The target is a DUF771 domain-containing protein from Carnobacteriaceae.

Target sequence: MQTLDIQVQVPEDHVLIKRTELDELKNNDLTGKVWEMKDLSQATRRSADWLKEYILYPYRSDLEAFVKYPRGKGDRWKFGAKQMSRWLEDHLEEVM

Starting antibody Fv, with heavy (HC) and light (LC) chains each numbered sequentially: VH: QVQLVQSGAEVKKPGSSVKVSCKASGYSITEALMHWVRQAPGQGLEWIGYIIPEEDSIEYNQKFKDKATITADESTNTAYMELSSLRSEDTAVYYCARPALPDSYWGQGTLVTVSS VL: DIQMTQSPSTLSASVGDRVTITCSASSSVDDVHWYQQKPGKAPKLLIYTTSKLASGVPARFSGSGSGTEFTLTISSLQPDDFATYYCHQFESSPMTFGQGTKVEVK

Folding the sequences together gives this model.
């Protein structure tokens, strides 16, 4: 395999990292974590009402494998953070 | 396929109450939010509130908090809105609506007329 | 409460005209929906999330805007387009509609 050696300046407030290493760090930050509604709202910058109306109920068949839908008073939303984050990335157009 | 059918028009005297029904077909009301919206004669649209039957939770526009009571009956797949202490300014067409994308579904509207 | 103010309140136009309706929010919102309503009928979703067409809506309809200013445009008005149009915000409770813009025959 031929290689080309080049010099590229990296700003002092930046680091060079492989895309696979960046993806791994993002995934490891969410592995095993459970989000609540406020986490989802913060991640999407959408209100809970917006999320229920346009994401959570319309896409229930996609989401119910890793989202706990409340059933009755006092029951809370829970989201698999890693799975939810990945779903959001795949459906960014719908969220934005 | 999704359809919302509302109860018929009502003529009421001031001080009385009315309960409007909204029967859903083509889906279970536990699958979505159900909104209520009113439109006074010659006026625009005004949001009253919504119910999320699966959560057993209700959100009201503060303006209507003491006027409207929103409920749902999963066994009959029907949402209800009751208006109390009716006044002439409550005369309006009342709609139920299920939001969806890329479409929304609305009932046909229920005219409530309040007159002496 | 976020007030939604439409302009104009009434617009007289002929078939083939380019029609523009604006909606101003009293505070910034990310998106608005547009509804079309004909007399005696329930509102019909026309545009969702500022710029996306609802099912079966012709391409002559378009929406744009951000922040506090949003626009609905009909590129070439057709006879079926004479109706009242409402913008709607759902991001802040209470949800609010614009007062409506009636598009009528000139």
């Amino acid at each position: 395999m031929q290689t080309l050696d080049i010099q590229v300046q990296v700003p002092e407030d930046h680091v060079l990292i492989k895309r696979t290493e960046l993806d791994e760090l993002k995934n490891n930050d969410l592995t095993g974590k459970v989000w609540e509604m406020k986490d989802l709202s913060q991640a999407t910058r959408r209100s809970a009402d917006w999320l229920k109306e346009y994401i959570l109920y319309p896409y229930r068949s996609d989401l119910e494998a890793f989202v706990k839908y409340p059933r009755g008073k006092g029951d809370r939303w829970k989201f698999g953070a890693k799975q939810m984050s990945r779903w959001l990335e795949d459906h960014l157009e719908e969220v934005m | 396929q999704v359809q919302l059918v509302q109860s018929g028009a009502e003529v009421k005297k001031p001080g009385s109450s009315v309960k409007v029904s909204c029967k859903a077909s083509g889906y279970s009301i536990t699958e979505a939010l159900m909104h209520w919206v009113r439109q006074a004669p010659g006026q625009g649209l005004e949001w009253i509130g919504y119910i999320i039957p699966e959560e057993d939770s209700i959100e009201y526009n503060q303006k209507f908090k003491d006027k409207a009571t929103i409920t749902a009956d999963e066994s009959t797949n029907t949402a209800y809105m009751e208006l109390s202490s009716l006044r002439s300014e409550d005369t309006a067409v009342y709609y139920c609506a299920r939001p969806a994308l890329p479409d929304s579904y609305w009932g046909q509207g229920t005219l409530v007329t309040v007159s002496s | 409460d976020i007030q939604m103010t439409q302009s104009p309140s009434t617009l007289s136009a002929s078939v083939g005209d380019r029609v523009t309706i604006t909606c101003s929010a009293s505070s910034s919102v990310d998106d608005v929906h547009w509804y079309q309503q004909k007399p005696g009928k329930a509102p019909k979703l026309l545009i969702y999330t500022t710029s996306k067409l609802a099912s079966g809506v012709p391409a002559r309809f378009s929406g744009s805007g951000s922040g506090t200013e949003f626009t609905l445009t009909i590129s070439s008005l057709q006879p079926d387009d004479f109706a009242t149009y409402y913008c709607h915000q759902f991001e802040s409770s209470p949800m609010t509609f614009g007062q409506g813009t009636k598009v009528e025959v000139k």

All structures and effects on binding described here are computed predictions, not laboratory measurements.

## Mutant 1: LC K52R

LC K52R, in CDR-L2, is predicted to bind worse than the starting design, which remains the reference. The change keeps the positive charge but spreads it over a larger guanidinium group. Neither antibody settles into a reliable pose, so there are no contacts to explain the difference.

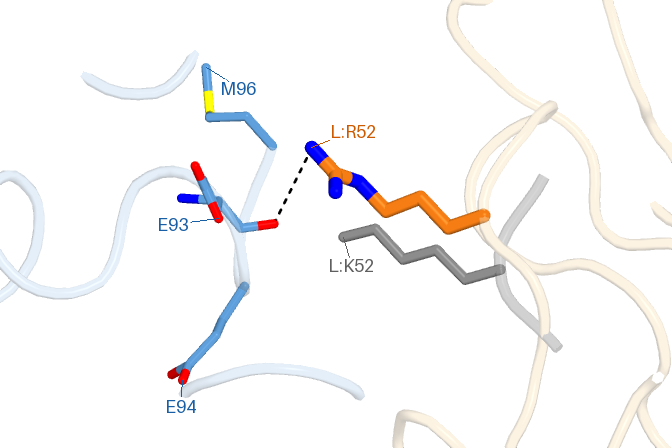
LC K52R near target Glu93, Glu94 and Met96, with the old side chain in gray, the new one in orange and target residues in blue. Dashes in these pictures mark polar contacts in a single prediction; some don't hold up in repeat predictions, and the text doesn't count them.

## Mutant 2: HC P99R

With HC P99R, in CDR-H3, the modelled interaction gets stronger, and this mutant becomes the reference. The proline version cannot be placed on the target with confidence. HC Arg99 lies against target Glu53 and Tyr54, both helical residues, and forms a salt bridge with Glu53. A long polar side chain that reaches this carboxylate probably gives the antibody an anchor that proline cannot supply.

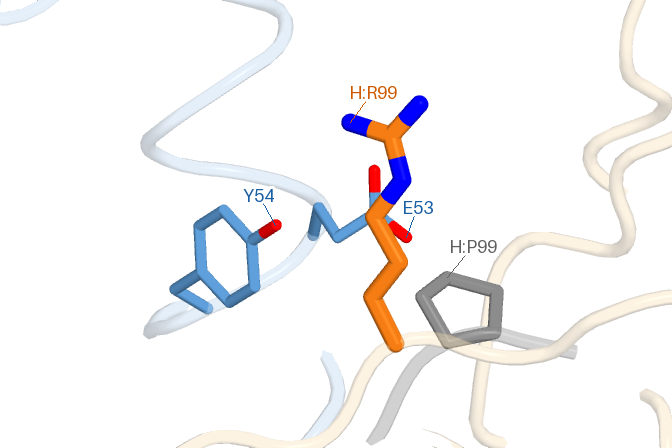
HC P99R beside target Glu53 and Tyr54.

## Mutant 3: HC A32V

HC A32V, in CDR-H1, underperforms in silico and is dropped. HC Ala32 only grazes target Tyr57, and with valine the complex no longer has a dependable pose. The branched side chain may crowd its own loop, though the contacts do not show the cause.

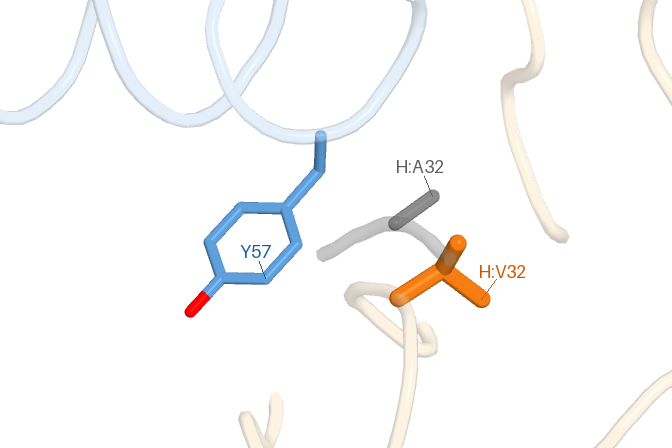
HC A32V beside target Tyr57.

## Mutant 4: HC A100I

HC A100I is predicted to be tolerated, with no real gain, so the reference stands. Neither side chain at this CDR-H3 position makes a lasting contact with the target, leaving the extra hydrophobic surface without a partner. Elsewhere, HC Asp56 comes to rest against target Lys73, to no evident benefit.

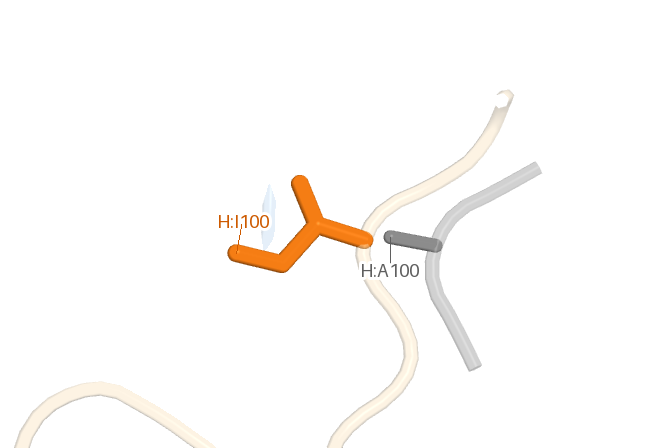
HC A100I, with no target residue close enough to be drawn.

## Mutant 5: HC E31I

The modelled interaction is essentially unchanged by HC E31I, in CDR-H1, and the change is not kept. HC Glu31 brushes target Tyr57 and Pro58, while isoleucine brushes Tyr57 and Arg60 just as lightly. HC Leu33 also loses its contact with target Tyr57. The acid seems dispensable here, but removing it is not enough to help.

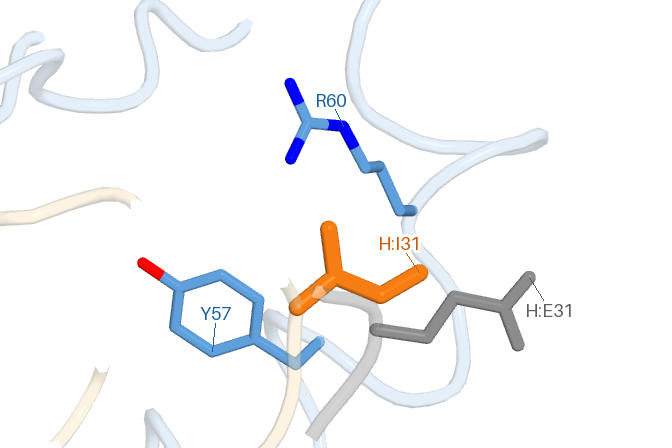
HC E31I beside target Tyr57 and Arg60.

## Mutant 6: HC I52F

HC I52F, in CDR-H2, is predicted to be severely damaging and is discarded. HC Ile52 nestles against target Lys52 and Tyr57, whereas the phenylalanine mutant has no trustworthy pose. The ring may fit poorly in these surroundings, but without a pose that remains a guess.

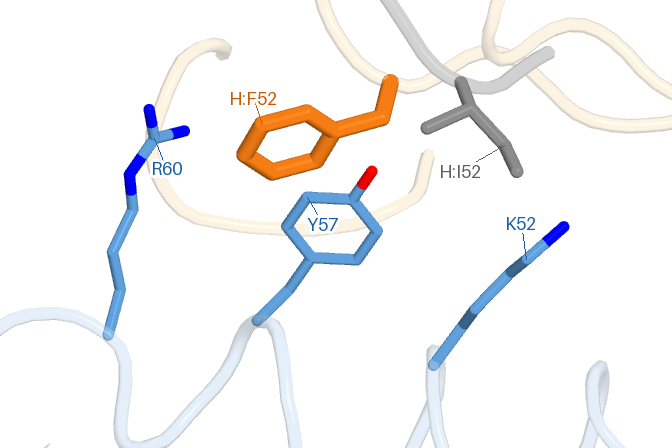
HC I52F beside target Lys52, Tyr57 and Arg60.

## Mutant 7: HC L101Q

HC L101Q, in CDR-H3, performs about as well as the reference in silico and is not adopted. Leucine and glutamine both lean on target Tyr54. This contact apparently needs only a side chain of similar reach, whether its tip is polar or hydrophobic.

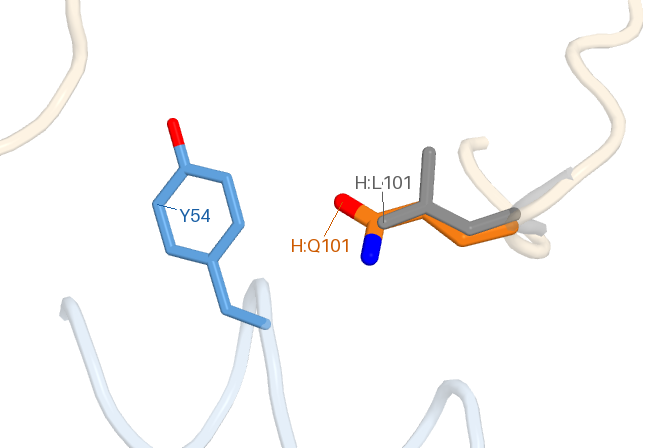
HC L101Q beside target Tyr54, with the old binder laid onto the new pose.

## Mutant 8: HC I52Y + HC R99N

Together, HC I52Y + HC R99N are predicted to be tolerated, and the reference stays as it is. In CDR-H2, HC Tyr52 keeps the contact with target Tyr57 but gives up target Lys52. In CDR-H3, HC Asn99 still lies against target Glu53 and Tyr54, replacing the salt bridge with hydrogen bonds to both.

The neighbours rearrange. HC Glu55 switches its salt bridge from target Lys52 to Arg60 and loses hydrogen bonds to target Tyr57 and Trp77. HC Tyr50 gains a hydrogen bond to target Lys52, and LC Met95 meets target Asp49. The effects of the two changes cannot be separated, but a ring at HC 52 can evidently be accommodated in this combination, so size alone does not explain the phenylalanine result.

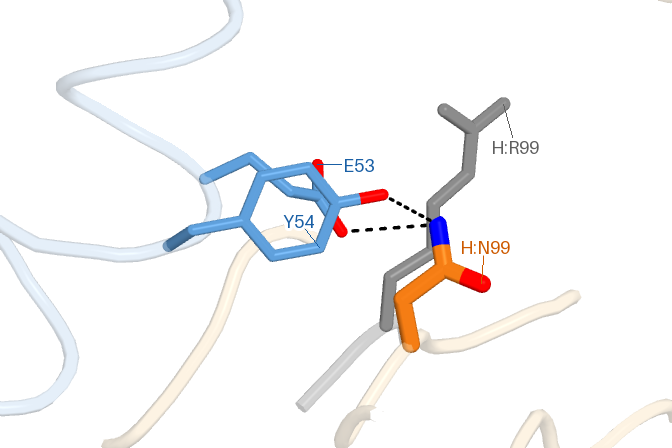
HC R99N beside target Glu53 and Tyr54.

## Mutant 9: HC Y50D

The HC Y50D mutant, altered in CDR-H2, is predicted to bind far worse and is set aside. HC Tyr50 rests against target Asp49 and hydrogen bonds to it; with aspartate, the pose becomes uncertain. The likely problem is that the change removes both ring and hydroxyl while bringing a negative charge toward another carboxylate.

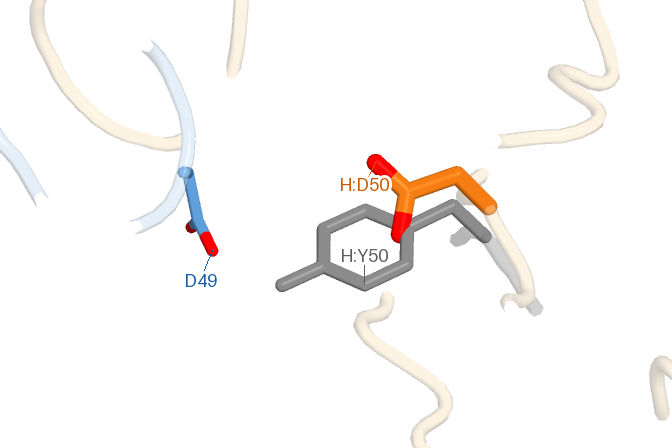
HC Y50D beside target Asp49.

## Mutant 10: HC T30N

HC T30N, in CDR-H1, makes little difference to predicted binding, so threonine stays. Both small polar residues merely skim target Tyr57 and Arg60, as expected at the rim of an interface. HC Arg99 slips away from target Tyr54 without an appreciable cost.

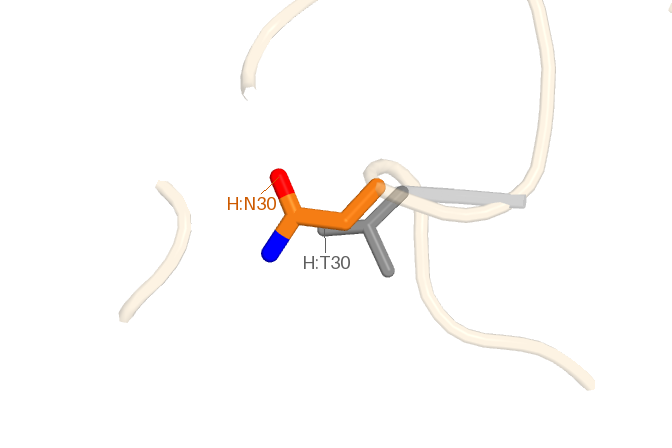
HC T30N, with no target residue near enough to appear.

## Mutant 11: HC E31F

HC E31F outperforms the reference in silico and replaces it. Where glutamate made only glancing contact with target Tyr57 and Pro58, this CDR-H1 residue now sits against target Arg60, although HC Glu55 loses its hydrogen bond to target Trp77. Since isoleucine brought no gain, the benefit probably comes from the ring, whose flat face is well suited to an arginine side chain.

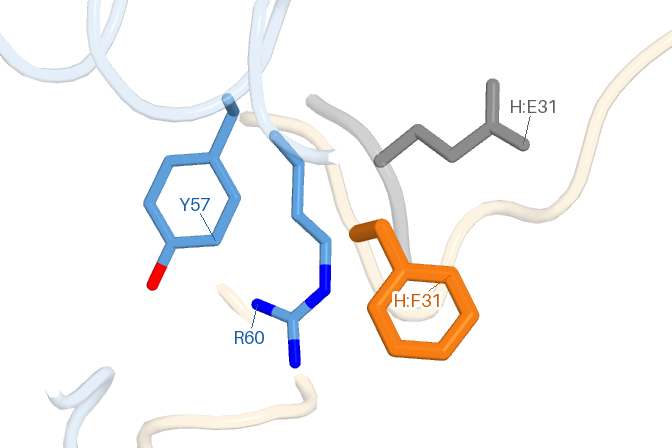
HC E31F beside target Tyr57 and Arg60.

## Mutant 12: HC H35Y + LC M95A

The modelled interaction gets much weaker with HC H35Y + LC M95A, and neither change is kept. In the reference, HC His35 of CDR-H1 touches and hydrogen bonds to target Glu53, while LC Met95 of CDR-L3 only just reaches target Asp49. The mutant cannot be positioned reliably. Disturbing the histidine's bond is a plausible cause, but shortening the methionine could also loosen the packing between the antibody chains.

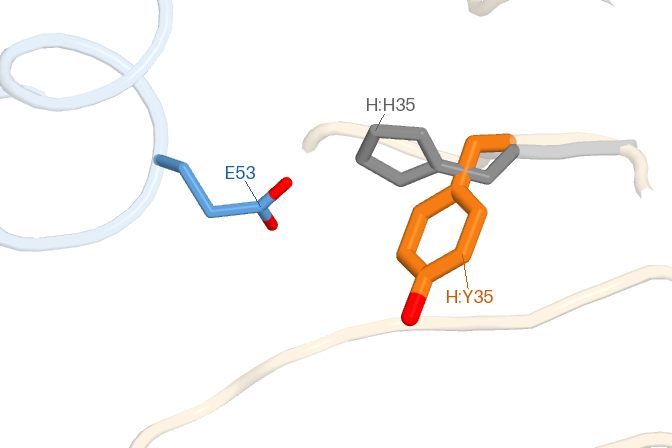
HC H35Y beside target Glu53, with the mutant laid onto the earlier design's pose.

## Mutant 13: LC H33W

LC H33W, in CDR-L1, is predicted to be damaging, and histidine is retained. LC His33 hydrogen bonds to target Tyr54. Tryptophan presses against target Trp50 and Tyr54 but lacks that bond, and LC Glu91 loses its contact with Trp50. Extra aromatic surface apparently does not repay the loss of a well-placed polar interaction.

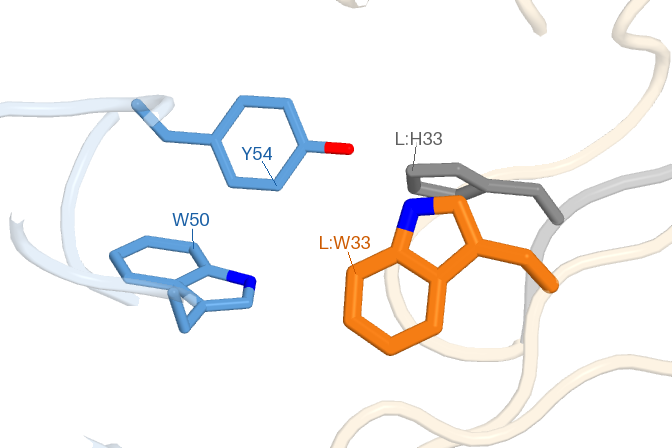
LC H33W beside target Trp50 and Tyr54.

## Mutant 14: HC I52P

Predicted binding holds roughly level with HC I52P, which is not carried forward. Proline keeps isoleucine's contact with target Tyr57, and the adjacent HC Pro53 joins in. Further along CDR-H2, HC Glu55 loses its salt bridge to target Lys52, its hydrogen bond to Tyr57 and its main-chain bond with Gly72. Either the new packing offsets these losses or those bonds contribute little.

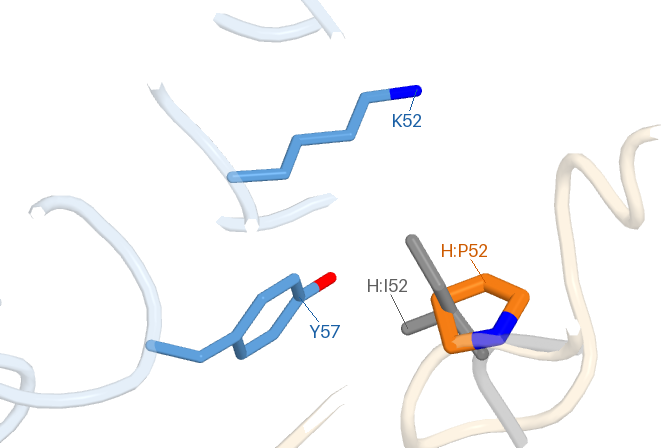
HC I52P beside target Lys52 and Tyr57.

## Mutant 15: HC E54Y

HC E54Y, in CDR-H2, is predicted to be highly advantageous and becomes the reference. HC Glu54 formed a salt bridge with target Arg60. The tyrosine instead lies along the target loop of Tyr69, Pro70 and Arg71, with a backbone hydrogen bond to Arg71.

Elsewhere, HC Phe31 gains contact with target Tyr57 and LC Phe90 with target Asp49 and Glu53, while LC Glu91 leaves target Trp50. Engaging the loop, and the reseating that accompanies it, seems worth much more than the old ion pair.

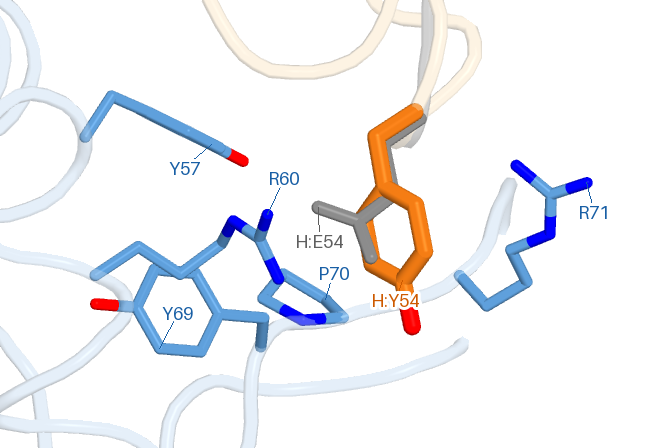
HC E54Y among target Tyr57, Arg60, Tyr69, Pro70 and Arg71.

## Mutant 16: HC L33F + HC P102R

HC L33F + HC P102R is predicted to bind better, and both changes enter the reference. In CDR-H1, HC Phe33 preserves leucine's contacts with target Lys52 and Glu53 and extends to Asp49. In CDR-H3, HC Pro102 had no persistent partner, but arginine forms a salt bridge with target Glu94, which HC Leu101 now touches too.

HC Tyr54 gains contact with target Tyr57 and trades its backbone bond to Arg71 for a hydrogen bond to the main chain of Tyr69. HC Glu55 leaves target Pro70, and LC Phe90 leaves target Asp49. Broader packing and the new charge pair could each contribute; neither change is tested alone.

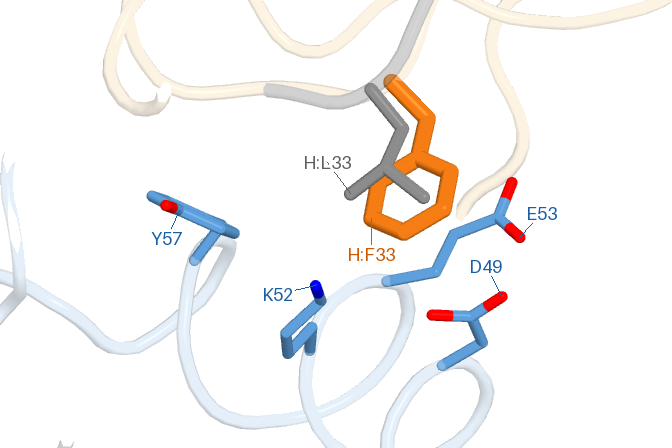
HC L33F among target Asp49, Lys52, Glu53 and Tyr57.

## Mutant 17: HC Y54T + LC D30P

HC Y54T + LC D30P comes out about even with the reference in silico and is not taken up. HC Thr54 gives up the ring's packing along target Tyr69 to Arg71 and the bond to Tyr69. It still touches target Tyr57 and hydrogen bonds to Arg71, and it adds bonds to the backbone of Pro70 and Gly72. HC Phe33 gains target Tyr57, while HC Glu55 regains target Pro70 and forms a main-chain bond with Lys73.

In CDR-L1, proline loses aspartate's faint contact with target Arg45. At least in this combination, hydrogen bonds to the target loop appear able to stand in for a ring at HC 54.

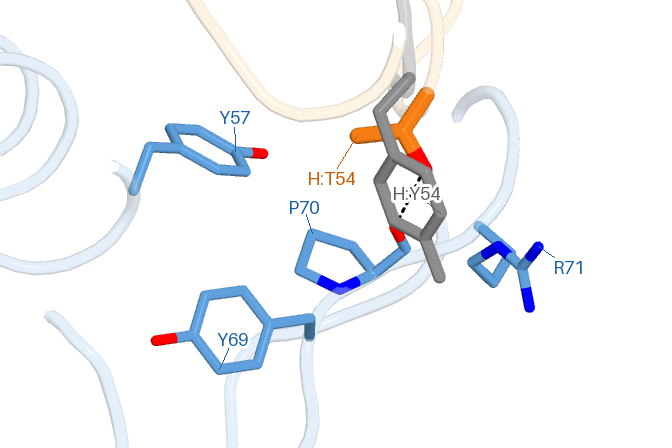
HC Y54T among target Tyr57, Tyr69, Pro70 and Arg71.

## The best design and what the target favors

The best design is mutant 16, carrying HC E31F + HC L33F + HC E54Y + HC P99R + HC P102R with an unchanged light chain. It is predicted to bind far better than the start, with a confidently modelled interface.

Final sequence: VH: QVQLVQSGAEVKKPGSSVKVSCKASGYSITFAFMHWVRQAPGQGLEWIGYIIPYEDSIEYNQKFKDKATITADESTNTAYMELSSLRSEDTAVYYCARRALRDSYWGQGTLVTVSS VL: DIQMTQSPSTLSASVGDRVTITCSASSSVDDVHWYQQKPGKAPKLLIYTTSKLASGVPARFSGSGSGTEFTLTISSLQPDDFATYYCHQFESSPMTFGQGTKVEVK

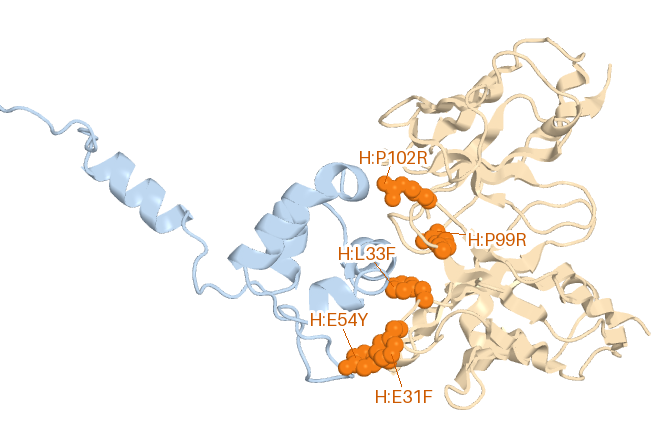
The whole final complex, with the target in pale blue, the binder in pale orange and side chains that differ from the start as orange spheres.

The predictions favor polar partners for the target's helical stretch from Asp49 to Tyr54. Target Glu53 is held by HC Arg99 and HC His35, target Asp49 by HC Tyr50, and target Tyr54 by LC His33 and HC Arg99. HC 99 seems to need a hydrogen-bond donor, with asparagine tolerated alongside HC Tyr52. HC Phe33 covers the same helix, and LC Phe90 meets target Trp50.

Beyond that core, the models favor a ring at HC 31 against target Tyr57 and Arg60. At HC 54 they favor an uncharged residue that engages the target loop around Arg71, either tyrosine or, in the pairing tested, threonine. Salt bridges from HC Arg102 to target Glu94 and from LC Asp31 to target Arg46 complete the edges, though their individual value is untested.

The predictions argue against an acid at HC 50, tryptophan at LC 33, valine at HC 32, phenylalanine at HC 52, and HC H35Y combined with LC M95A. The changes tried at HC 30, 100 and 101 offer little. What this target appears to reward is hydrogen-bond donors on its carboxylates, with close packing on the surfaces around them.